Side-chain changes in a nanobody against a DUF4426 protein

The target is a bacterial DUF4426 domain-containing protein.

Target sequence: MKCTSLFAAALMALLSACSGGEAPRTAEFVQASPAEADFGTLRVRYNALPTLALSAPVAKQYGVPRDADTALVLVALREIKGDEEVDAEGDVAVSAHDLSGARQTLTLRKVDAGGYTDHIGTARISPRNSYRFEVVVTAGGRTETVKFQRNF

Starting nanobody, numbered sequentially along its chain: EVQLLESGGGEVQPGGSLRLSCAASGFTFSKYYMSWYRQAPGKQREWVSVITRNGDYIYAESVKGRFTISRDNAKNTLYLQMSSLRAEDTAVYYCAKGGRRGFPPLVDPPKYWGQGTLVTVKP

Modelled complex:
Amino acid sequence: MKCTSLFAAALMALLSACSGGEAPRTAEFVQASPAEADFGTLRVRYNALPTLALSAPVAKQYGVPRDADTALVLVALREIKGDEEVDAEGDVAVSAHDLSGARQTLTLRKVDAGGYTDHIGTARISPRNSYRFEVVVTAGGRTETVKFQRNF
Amino acid sequence: EVQLLESGGGEVQPGGSLRLSCAASGFTFSKYYMSWYRQAPGKQREWVSVITRNGDYIYAESVKGRFTISRDNAKNTLYLQMSSLRAEDTAVYYCAKGGRRGFPPLVDPPKYWGQGTLVTVKP
């Protein structure tokens, strides 16, 4: 009977020690990027948002119109080096299909800011439509494809 | 070392307001864009808003018109004024330092995060 209390105390002490040492979240549960795809050491980051989501000065910085029928499309190429990323060289082609199957081919341009290169362009959008984007990346002698969808 | 300390979270009723603050140190605050993210229970962390060094902004559609991001470069402080709060706004809110100077981050995630401040909107 008295030995049972010692077992309970020891178990609670072990649990307290284990819980007291537990760290908060680590990499996998705290995700900061909404959109990326990895192909070996190549990381492709991408986004598309309506230009009306930008303030006028930010739209000017991107060199895009700010109106209801234009989306900004961004693609960034990065090389994974351990826990770090660096800019990656490559070519990016983007197309978009709406719900009816109508296709757009986007012309992207490179923008250098703060030592990084992003590929940016625009797509025509309309309300209550859905757009399937296809991003074709050519880097390091290989071609990779990323597909994503946006509702505007 | 980069340090970001959020404050101002708490419990509010639906339709209520809160103002979050983020005290920043360890870097030249005025040269970087800053952002707010949030993470609701059981969900992935999501972007809320970005502010450039000059005070220009971008908002997620879910908060546009209800939240206002601002900064005080003299005080090294980032703010988020939240109004018309809804149950869906219940989350831990994180301050984040951008990795690029002078150009807002729309594809690259921030590398430096605060510990977060909890906002609870009671049902």

All structures here are computed, so every effect on binding is a prediction, not a measurement.

In trial 1, with R100Y+F103L, the binder is predicted to end up binding worse. In its CDR3 loop, R100 forms a salt bridge with target D118, while F103 lies against target Q61, Y62, V111 and A113. Tyrosine gives up the charge and leucine the aromatic ring. Either loss could matter, but the variant cannot be placed reliably on the target. The start remains the parent sequence.

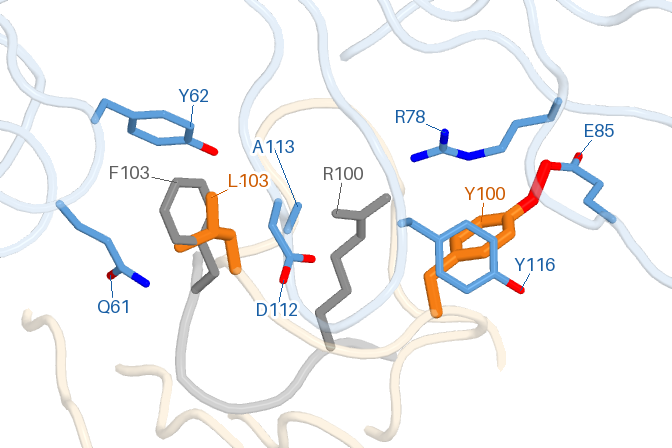
R100Y+F103L near target Q61, Y62, A113 and Y116, with old side chains gray, new ones orange and target residues blue. Here and below, any dashes link polar atoms that lie close in one sampled model; the text goes by what most predictions agree on, which may be fewer bonds.

In trial 2, V107W+P110M yields a binder expected to grip the target far less firmly than the parent sequence. Binder V107 nestles against target R45, Y46, L74 and A76, whereas binder P110 makes no lasting contact. No dependable pose emerges. Tryptophan may be too large for the valine's site, though losing the proline could also loosen the loop.

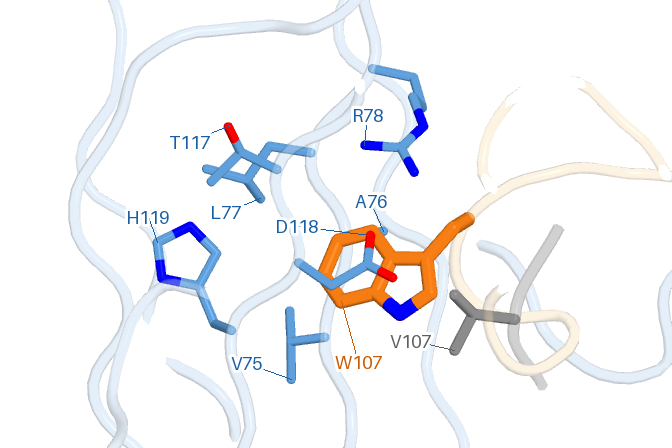
V107W laid onto the parent's pose, near target A76, R78 and D118.

Following Y57F+G99P in trial 3, the modeled complex is far more stable. In CDR2, F57 keeps the tyrosine's packing and backbone hydrogen bonds with target S55, so the hydroxyl appears dispensable. Binder P99 meets target G114, where glycine had no steady partner. The pose shifts: binder W47 and E61 reach target L49 and P50, respectively, and binder F103 pairs its backbone with that of target D112. Proline may stiffen CDR3 in a useful shape, but neither change is tested alone. Both enter the parent sequence.

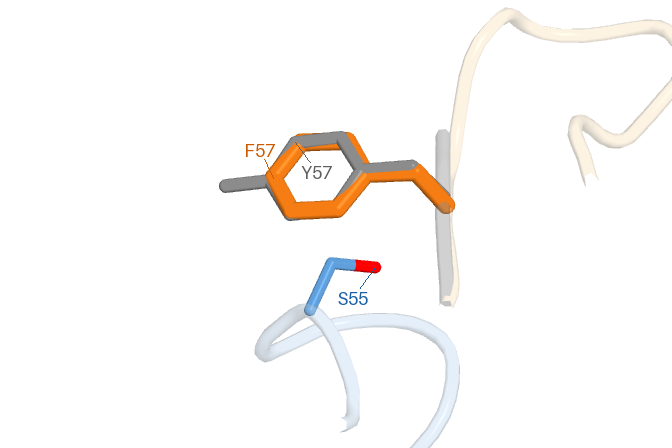
Y57F beside target S55, with the old binder laid onto the new pose.

As for F57T+V107L in trial 4, predicted binding ends up far worse. Threonine removes the ring from the position beside target S55, and leucine lengthens a side chain that fits against target Y46, N47, L74 and A76. The variant has no trustworthy pose, and the two effects cannot be separated.

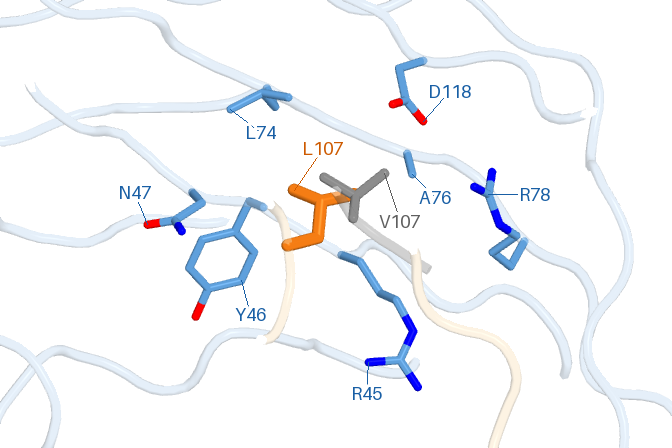
V107L among target Y46, N47, L74 and A76.

In trial 5, F103G yields a binder computed to hold the target far less firmly. Binder F103 spans target Q61, Y62 and V111 through A113, and without it the model finds no convincing arrangement. Glycine could still offer a backbone hydrogen bond, so the likely costs are lost ring packing and a floppier loop.

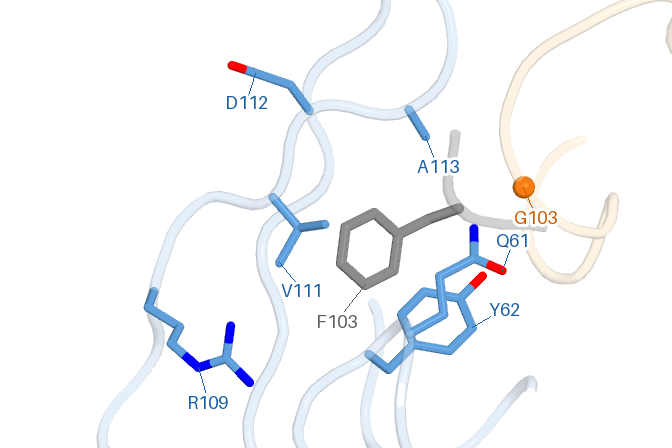
F103G near target Q61, Y62, V111, D112 and A113.

Following V107Y in trial 6, the complex is predicted to be far less stable. The binder's valine sits against target Y46, N47, L74 and A76, while the tyrosine variant cannot be positioned with confidence. This single change suggests that the site has no room for a large ring with a polar tip.

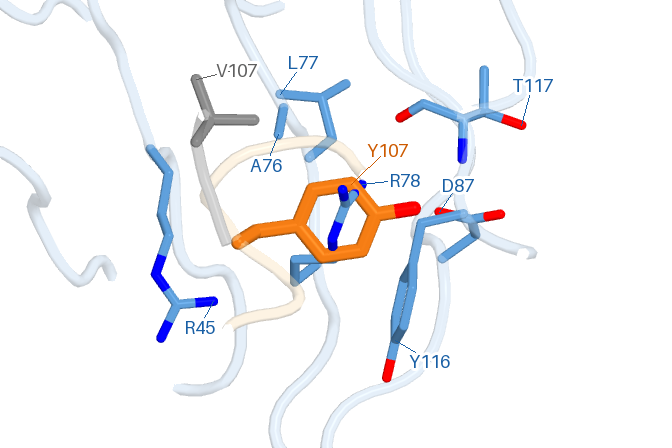
V107Y superimposed on the parent's pose, near target R45, A76, R78 and Y116.

With P99Y in trial 7, the binder ends up with far worse predicted binding. Unlike proline, tyrosine keeps no steady contact with target G114. The pose moves, binder W47 trades target L49 for S33, and binder E61 and F103 lose the interactions gained in trial 3. This reversal supports the inference that proline helps organize the wider interface.

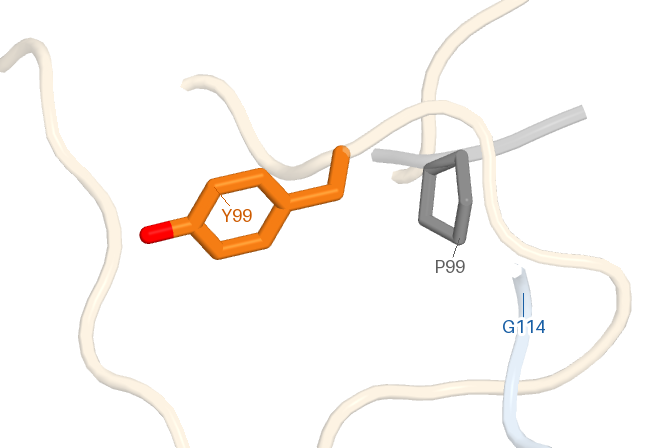
P99Y beside target G114.

In trial 8, R101Q+V107Y yields a far weaker modeled grip than the parent sequence has. Binder R101 only grazes target G114, and the variant again lacks a reliable pose. V107Y alone already carries a large penalty, and glutamine at binder position 101 does not rescue it.

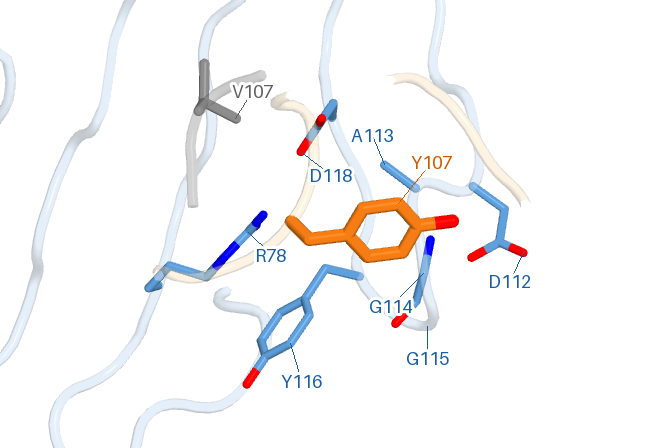
V107Y laid onto the parent's pose, near target R78, G114, Y116 and D118.

Following P104L+L106A in trial 9, the computed complex is far less stable. Binder P104 rests on target Y62, and binder L106 covers target L49 and L74. The changes free the backbone at one position and shrink a hydrophobic side chain at the other. Either might explain why no clear binding mode is found.

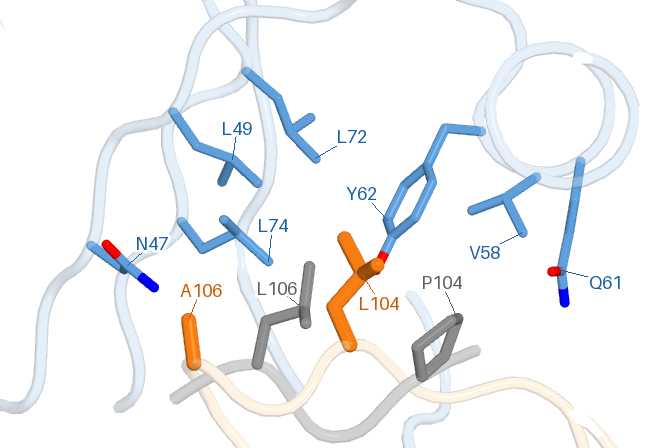
P104L+L106A overlaid on the parent's pose, near target N47, L49, Y62 and L74.

As for D108T in trial 10, the binder is predicted to end up binding better. Its aspartate forms salt bridges with target R45 and R78, but also lies near the negative charges of target E85 and D118. In a shifted pose, threonine hydrogen-bonds to target R78 and leans on Y116. A neutral polar group plausibly suits this patch of mixed charge because it avoids repulsion while still engaging an arginine. The parent sequence takes on D108T.

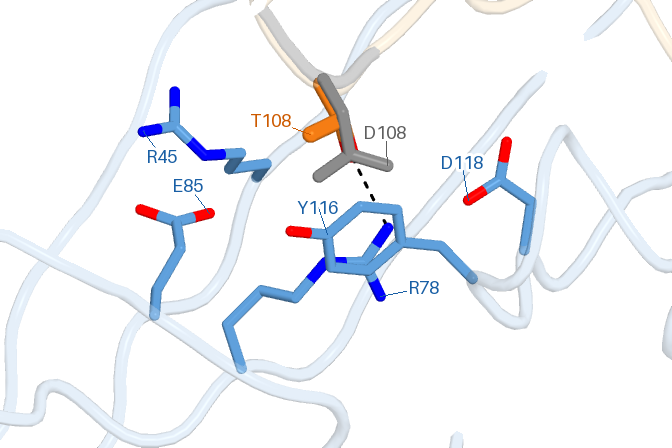
D108T among target R45, R78, E85, Y116 and D118.

In trial 11, I58L+V107I yields a binder expected to grip far less firmly. Binder L58 still touches target L54 and V58. Binder I107 keeps target L74 but leaves Y46 and N47 for neighbors including P34, V75 and D118. As the pose shifts, binder L106 loses its backbone hydrogen bond to target N47, although binder P104 gains one to target Y62. Extra bulk at 107 may displace the loop, but I58L could contribute too. Reaching new residues does not guarantee a better fit.

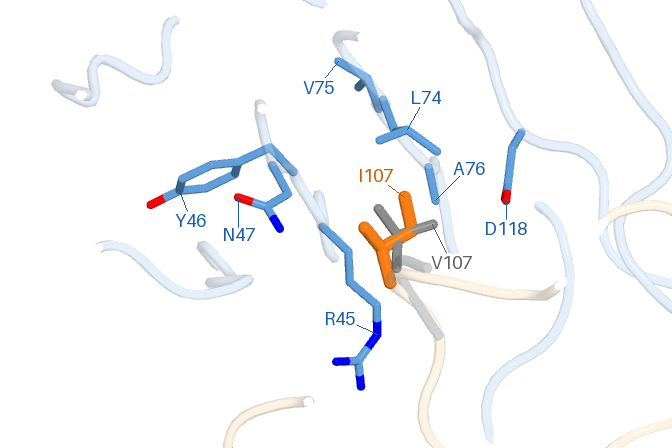
V107I among target Y46, N47, L74, V75 and D118.

Following L106F in trial 12, the modeled complex is more stable. Phenylalanine retains leucine's contacts with target L49, Y62 and L74, extends to L72, and packs against N47 in place of a backbone hydrogen bond. Nearby, binder P104 exchanges packing on target Y62 for a backbone hydrogen bond to it and meets target V58, while binder V107 reaches target R45. The ring probably fills this largely hydrophobic surface more completely. L106F joins the parent sequence.

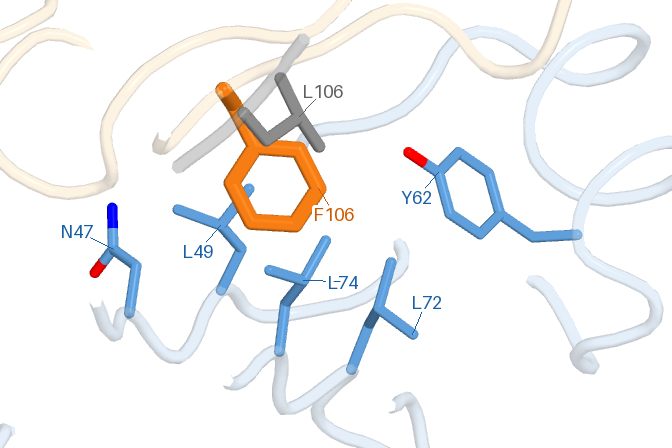
L106F against target N47, L49, Y62, L72 and L74.

With F57Y+G102I in trial 13, predicted binding ends up far worse. In the parent, binder F57 lies on target S55, and the backbone of binder G102 hydrogen-bonds to target Q61. The variant has no credible pose. Because tyrosine makes the same contacts as F57 in the starting design, suspicion falls on isoleucine, which may not tolerate a turn open to glycine, although that change is not isolated.

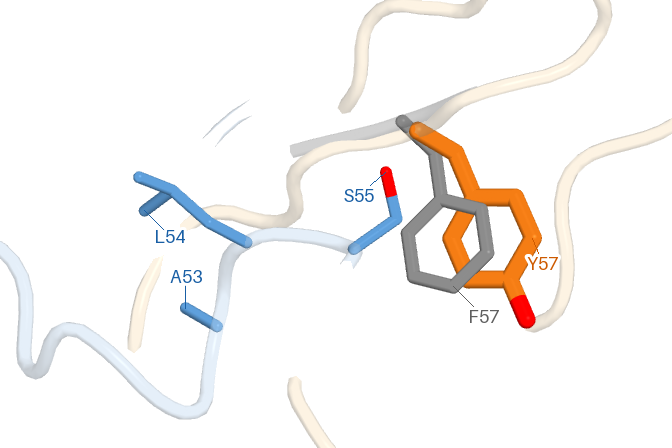
F57Y laid onto the parent's pose, beside target A53, L54 and S55.

In trial 14, D56S yields a binder computed to grip less firmly than the parent sequence. Aspartate and serine both rest against target P57, so the contacts do not explain the difference.

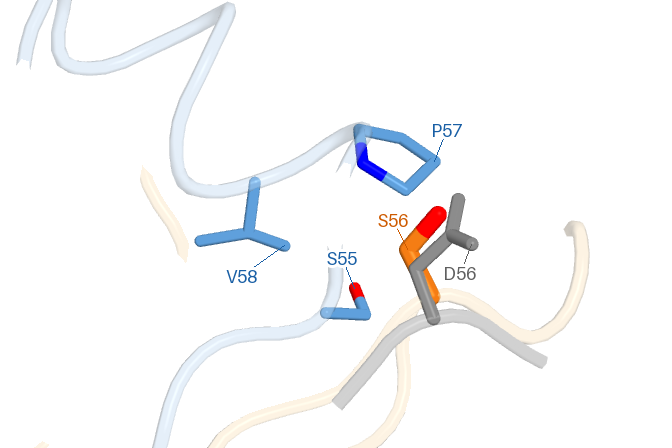
D56S near target S55, P57 and V58.

Following F57Q in trial 15, the complex is expected to be far less stable. Binder F57 hydrogen-bonds to target S55 through its backbone, which glutamine could also do, yet the variant cannot be docked reliably. The packing of an aromatic ring may be what holds this stretch of CDR2 in place.

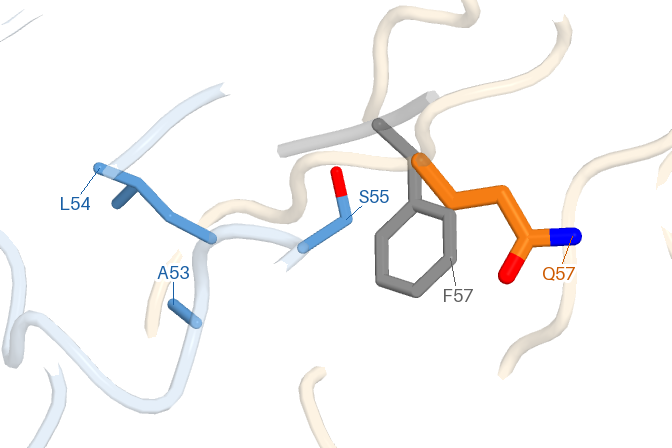
F57Q superimposed on the parent's pose, beside target A53, L54 and S55.

The best design overall comes from trial 12. It carries Y57F+G99P+L106F+D108T and is predicted to bind far better than the start, with a confidently modeled interface.

Final sequence: EVQLLESGGGEVQPGGSLRLSCAASGFTFSKYYMSWYRQAPGKQREWVSVITRNGDFIYAESVKGRFTISRDNAKNTLYLQMSSLRAEDTAVYYCAKGPRRGFPPFVTPPKYWGQGTLVTVKP

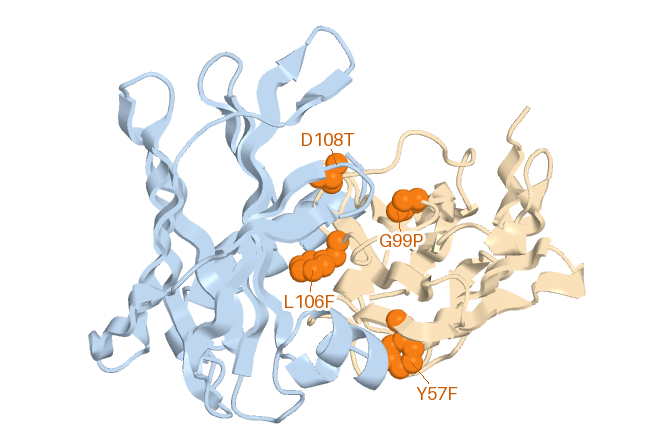
The whole final complex, with the target pale blue, the binder pale orange and side chains that differ from the start as orange spheres.

The predictions favor a binder whose CDR3 presents aromatic rings from a well-defined loop: F103 against target Q61, Y62 and V111 through A113, and F106 against target L49, Y62, L72 and L74. They favor proline at binder position 99, a compact valine at 107, and neutral threonine over aspartate at 108, where the target mixes positive and negative charges. Binder R100, G102 and P104 are best retained, though each is changed only alongside another residue. In CDR2, the preferred arrangement has aspartate at 56, an aromatic residue at 57 pairing its backbone with target S55, and hydrophobic I58 against target L54 and V58. The changes to avoid, on these predictions, are removing the ring at binder position 57 or 103, replacing the proline at 99 with tyrosine, and enlarging the side chain at 107.